How can a small helical protein grip a surface that mixes exposed aromatic rings, clustered histidines and charges of both signs? Nonpolar patches need to be covered, while polar groups that give up water need new partners. That is the problem posed by this site on a cyclase from Fusobacteriaceae.

The target sequence is: MNLNLKTFDMPEKLREWAEKQDEHQARHVGTHIDVYNYSDLDLSLRLCRGVVVDVRGLDLIGYERVKKIEVEKGDFIIFRTGFMEKFGYGTEKYLNFKDAPFLTDEAVDSLIDRGVKFIGIDLHGIQHGKDHRKIDEYTESKGTYVIENMTNLDKISDIIQLKLEWDQKEGATAIPVEIEVFG

The starting minibinder, 63 residues long, is: MSPEVKEKVKRILKLIKETDSLSDKVQYLAYLRSILDSEEDLKKLMKEIKKNFPDFYKEAFEN

The predicted pose of the binder on its target:
Amino acid sequence: MNLNLKTFDMPEKLREWAEKQDEHQARHVGTHIDVYNYSDLDLSLRLCRGVVVDVRGLDLIGYERVKKIEVEKGDFIIFRTGFMEKFGYGTEKYLNFKDAPFLTDEAVDSLIDRGVKFIGIDLHGIQHGKDHRKIDEYTESKGTYVIENMTNLDKISDIIQLKLEWDQKEGATAIPVEIEVFG
Amino acid sequence: MSPEVKEKVKRILKLIKETDSLSDKVQYLAYLRSILDSEEDLKKLMKEIKKNFPDFYKEAFEN
């Protein structure tokens, strides 16, 4: 099972653009790792333990919620908001961040401090609007990478083993990623 | 184009202006392209994006 969007999961009119991600910085369409600082990802990150955290119904994912997560160094912590499974990728409701939850700065720092390598979410970002790029740049600067637009989070166990494959292109600020559950 | 689509275009262009995220801007633009039906409207949209958001356009399409 994959936790990344496939071409057939995308709206018909977006598929041509998604298939040409290598030609444009439009690589931010679909499931991707944000690397605004052009970080070169270590190959050891291709195998990791995943922890799926159910946050459906929360407006705010704060420190008090995040401290309860039993985290191991190197973990991929995945926040299930339910927006992808409820609305689908590329719809207006999925894109409308006005009601979307977000992680607070303190929650993000807590995960970084515990050695989390990836923060994943079934939204366009872990923070929104004028804060979105800043938090992605900040986490990257600490060696923790954000993965956006994850899917199938309603179909997996809370603790999973993940295999990542990515397509990094020099000069691009996004890395399309395949995320396979294998154990 | 219908009044409903014109309102959506205006609203989404405001969201493009108000975010600092290339990821958001790209995905909002992708949505706009998905709701426009004519090649003329699509060309007009892309000209408007290049004119009004030149840094976004350069980062997304000219890098």

All structures and outcomes here are computed, so every statement about binding rests on calculation rather than experiment. Each trial edits the binder and is compared with the baseline, the best design up to that point.

What happens when E18V/V26L/Y31E alters the first two helices? The result is a large predicted loss. In the baseline, binder V26 rests against the target's W17 and H28, Y31 lies against its E92 and L95, and E18 only grazes the surface. The variant cannot be placed reliably, so its contacts are unknown. Replacing a ring with an acid beside the target's acidic E92 is a plausible cost, but no edit is tested alone.

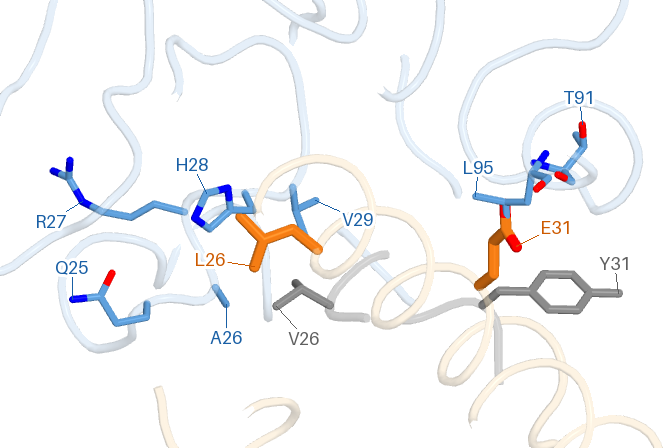
Y31E and V26L near the target's H28 and L95, with the variant laid onto the earlier pose; old side chains are gray, new ones orange and target residues blue. These views use one predicted model apiece and draw its polar contacts as dashes; the description keeps to bonds found in a majority of the models.

How does L36K fare, in the loop after helix 2? It is less likely to bind, by the model. Both leucine and lysine hydrogen-bond to the target's K13 through their backbone, and the binder even adds contacts elsewhere. The contacts therefore do not explain the loss, though a new positive charge near the target's lysine may be unfavorable.

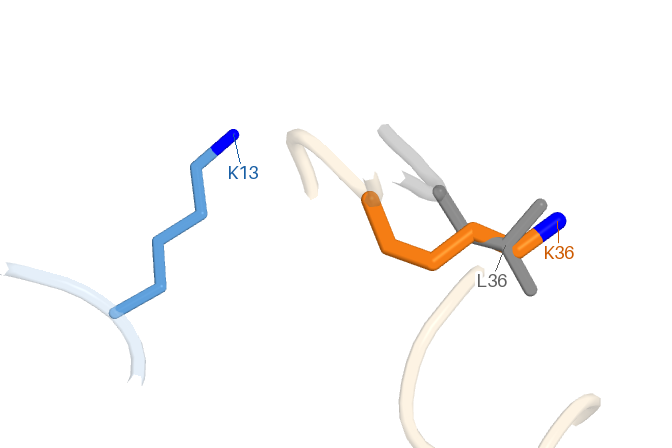
L36K beside the target's K13.

What does E18D/D20L/F61W do? It is predicted to destabilize the complex. Binder D20, in the loop between helices 1 and 2, sits against the target's K130, whereas leucine only brushes its G129 and R133. In helix 4, F61 contacts the target's W17, but the larger tryptophan merely skims its Q25. Position 18 stays marginal. Either lost contact could matter.

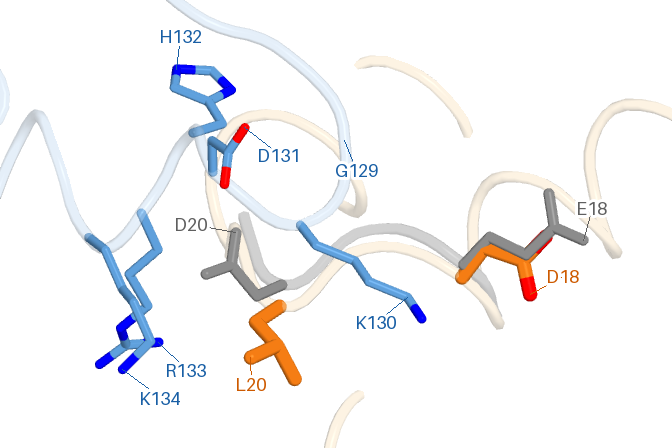
D20L and E18D beside the target's G129 to K134.

What about V26I, which adds one carbon in helix 2? This is a predicted gain, and it becomes the baseline. Isoleucine keeps valine's contacts with the target's W17 and H28 and also reaches Q25, suggesting that it fills spare room while keeping the same branching near the backbone. Elsewhere, binder E18 and D20 gain hydrogen bonds to the backbone of the target's K130 and K134, respectively.

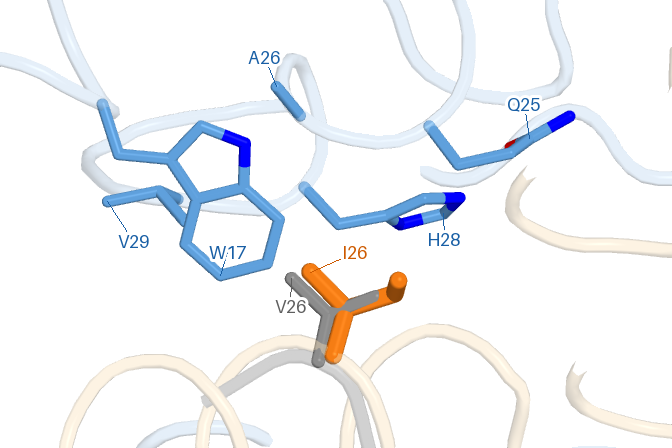
V26I among the target's W17, Q25 and H28.

How does the complex respond to I12M/K17D/Y28F? These edits are predicted to stabilize it, and all three carry forward. In helix 1, I12 hardly reached the target, while flexible methionine settles against its L95. Binder K17 had no lasting partner, but D17 makes a backbone hydrogen bond to the target's K130. In helix 2, F28 retains tyrosine's contacts with the target's L95 and H124 and adds F97, which binder L15 and T19 now also touch. Better coverage of this nonpolar patch is a reasonable explanation, although the credit cannot be divided.

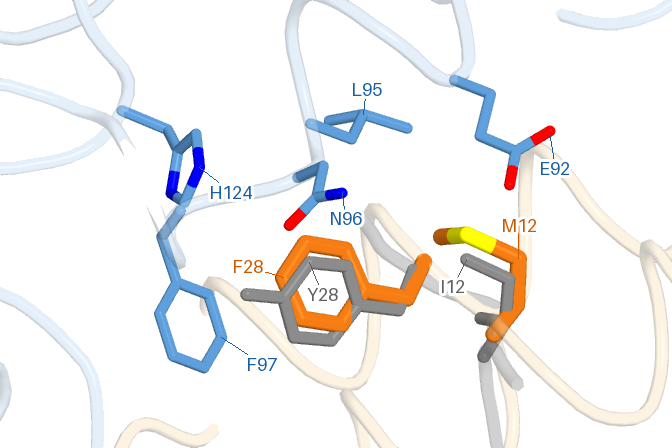
Y28F and I12M near the target's L95, F97 and H124.

What follows from placing three amides in the first two helices with L15Q/Y31N/R33Q? The design is far less likely to bind, by the model. Binder L15 covered the target's N96, F97 and K98, and Y31 covered its T91, E92 and L95. Their replacements hold only F97 and L95, while hydrogen-bonding to the target's backbone at L95 and G90. Binder Q33 stays on the target's W17 and adds a hydrogen bond there. The new bonds apparently cannot repay the lost packing, and binder K14 also ends up near the target's like-charged K98.

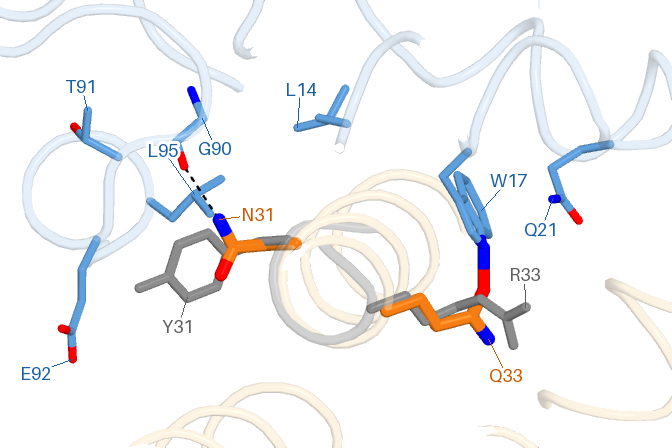
Y31N and R33Q with the target's W17, G90 and L95.

Where do the smaller side chains of E18S/Q27A/F28I lead? They bring a predicted loss. Binder Q27 hydrogen-bonded to the target's Y89, N149 and H28 backbone, which an alanine side chain cannot do. Isoleucine scarcely reaches the target's L95, where F28 spanned L95, F97 and H124. Serine gives up E18's salt bridge to the target's K98 and its backbone bond to K130. All three positions lose contact, so none can be singled out.

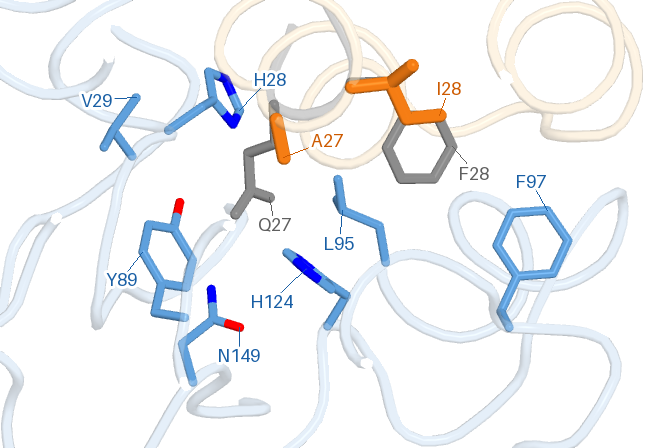
Q27A and F28I near the target's Y89, L95, F97 and N149.

What is the effect of D20E/L22R, around the start of helix 2? The pair is predicted to destabilize the complex greatly. Binder D20 hydrogen-bonds to the target's backbone at G129, H132, R133 and K134, while glutamate makes only glancing contact with that stretch. Arginine stays against the target's Y36, as L22 did, and adds a backbone hydrogen bond. Since glutamate keeps the charge, the lost bonds suggest that aspartate's short reach matters, though arginine may share the blame.

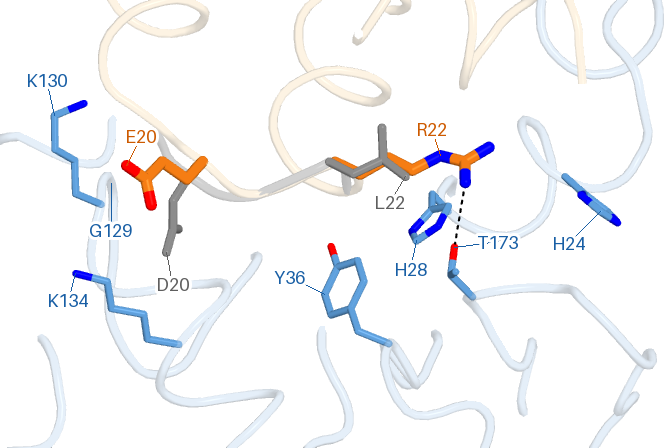
D20E and L22R near the target's Y36, K130 and K134.

How does K8A/E18T/D24G compare? It gives a large predicted loss. Binder position 8 barely reaches the target's E92 either way. T18 keeps the backbone bond to the target's K130 but lacks the salt bridge to K98. In helix 2, D24 hydrogen-bonded to the target's H124 and H132, and glycine has no side chain to offer them. Glycine also tends to loosen helices, so several costs may add up.

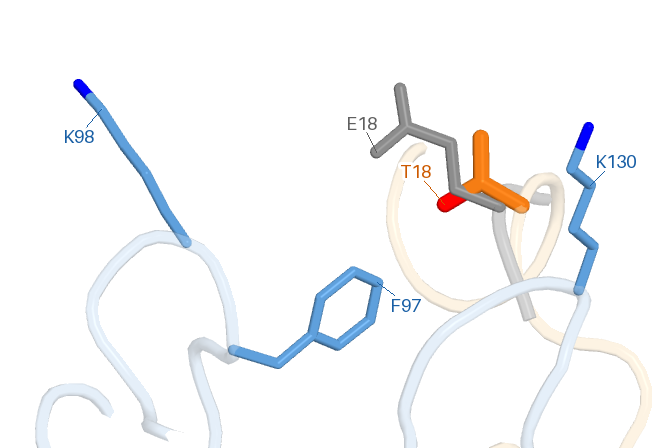
E18T near the target's F97, K98 and K130.

What does E18P do on its own, at the end of helix 1? It makes the design much less likely to bind, by the model, and no dependable pose emerges. Proline lacks the charge that paired with the target's K98, and it constrains the backbone that bonded to K130. Either could matter, and the earlier replacements of E18 are consistent with a preference for glutamate, although they came with other edits.

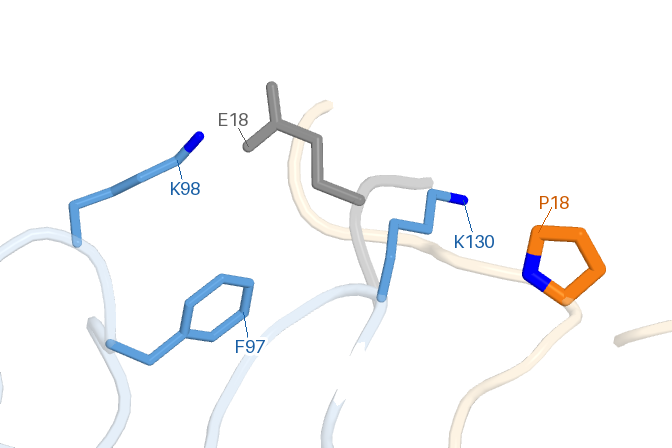
E18P near the target's K98 and K130, with the variant laid onto the earlier pose.

What comes of S23I/D37Y, in helix 2 and the loop beyond it? The predicted loss is large, and the variant has no trustworthy placement. Binder S23 hydrogen-bonded to the target's H28, H32 and D34, while D37 formed a salt bridge with its K13. Isoleucine is bulkier and has no hydroxyl, so it probably suits this polar niche poorly, but the lost salt bridge is also a candidate.

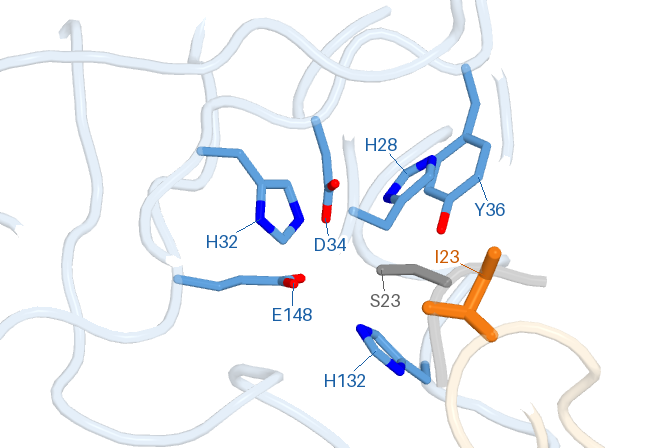
S23I among the target's H28, H32, D34 and Y36.

And K25Q/R33Y, which removes two positive charges from helix 2? It is predicted to stabilize the complex and becomes the baseline. Binder position 25 has no persistent target contact before or after, and Y33 lies against the target's W17, as arginine did. An aromatic ring may suit tryptophan better, or the reduced charge may help, but the contacts do not settle the cause.

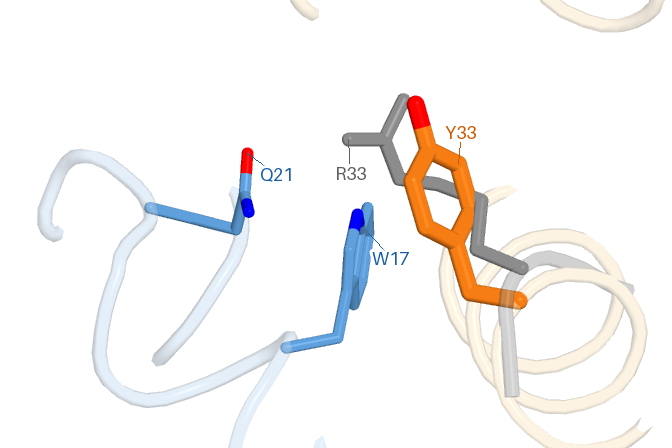
R33Y beside the target's W17 and Q21.

What happens when I26Y puts a ring in helix 2? The complex is predicted to be strongly destabilized. Tyrosine keeps the target's W17 and Q25 and reaches its Q21 and A26, but leaves H28. Binder S23 also loses its bond to the target's D34, and E18 its backbone bond to K130. This space seems to accommodate a modest branched side chain, while a ring disturbs neighboring contacts.

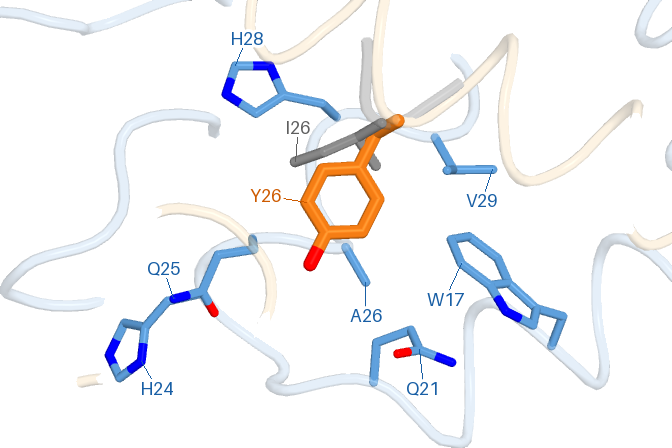
I26Y among the target's W17, Q21, Q25 and H28.

How does R11F/S21R/A30P play out? It is a large predicted loss, and the binder shifts on the target. In helix 1, F11 touches the target's N96 in place of arginine's salt bridge with E92. In the loop, S21's hydrogen bond to the target's H132 gives way to an arginine beside the like-charged R133. P30 keeps alanine's contact with the target's L14 but loses W17, and may kink helix 2. Any of these could contribute.

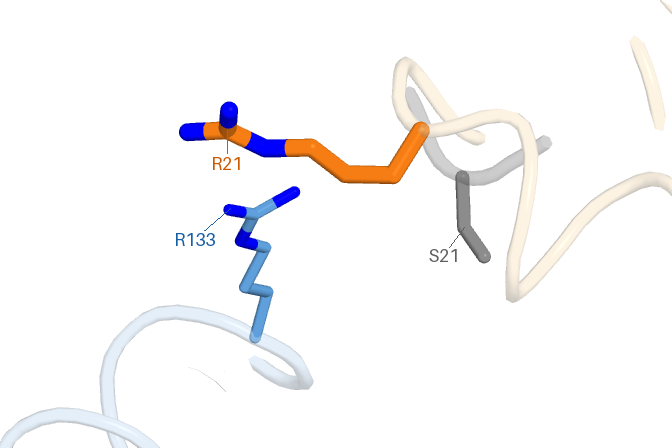
S21R beside the target's R133, with the old binder laid onto the new pose.

What results from Y33Q/D37E/E48R? The design is less likely to bind, by the model. Binder Q33 hydrogen-bonds to the target's W17 but gives up tyrosine's packing there. D37's faint contact with the target's K13 fades with glutamate, and position 48, in helix 3, has no regular target contact in either form. Binder S23 and Q27 also lose hydrogen bonds. Uncovering the tryptophan may be a cost, though it is not isolated.

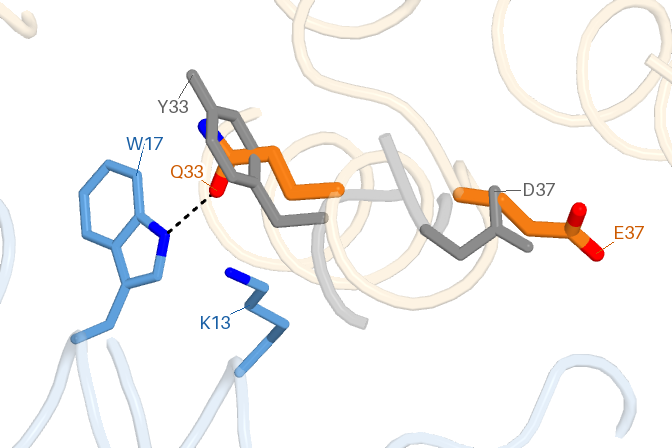
Y33Q and D37E near the target's W17 and K13.

The best design overall carries I12M/K17D/K25Q/V26I/Y28F/R33Y. It is a large predicted gain over the start, with a confidently modelled interface.

Its sequence is: MSPEVKEKVKRMLKLIDETDSLSDQIQFLAYLYSILDSEEDLKKLMKEIKKNFPDFYKEAFEN

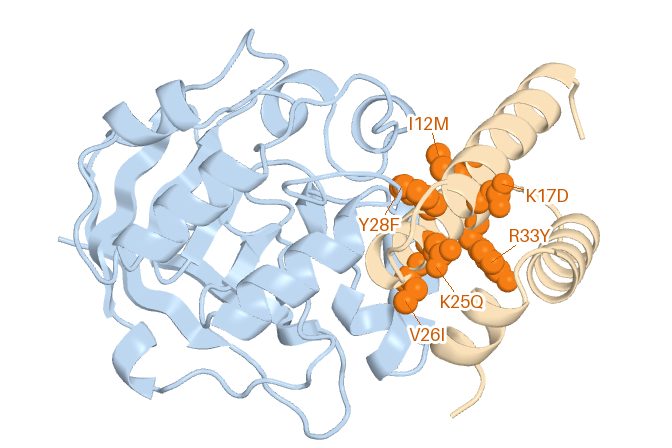
The final complex, with the target pale blue, the binder pale orange and the side chains that differ from the start as orange spheres.

For this target, the predictions favor nonpolar packing on either side of a closely fitted polar center. On one side, binder M12, L15, F28 and Y31 cover the surface around the target's L95 and F97. On the other, I26, L29, A30 and Y33 surround its W17, with isoleucine preferred to valine or tyrosine at 26. Between them, the favored design keeps short polar side chains: D20 against the target's backbone from G129 to K134, S21 and D24 at H132, and S23 at H28, H32 and D34. Binder Q27 reaches the target's Y89 and N149, E18 holds the K130 backbone, and R11 and E59 form salt bridges with the target's E92 and R133.

The predictions disfavor proline at binder position 18 and lysine at 36. With less certainty, because the edits came in groups, they also disfavor enlarging 20, 21 or 23, stripping the side chain from 24 or 27, and trading the packing residues at 15, 31 and 33 for polar ones.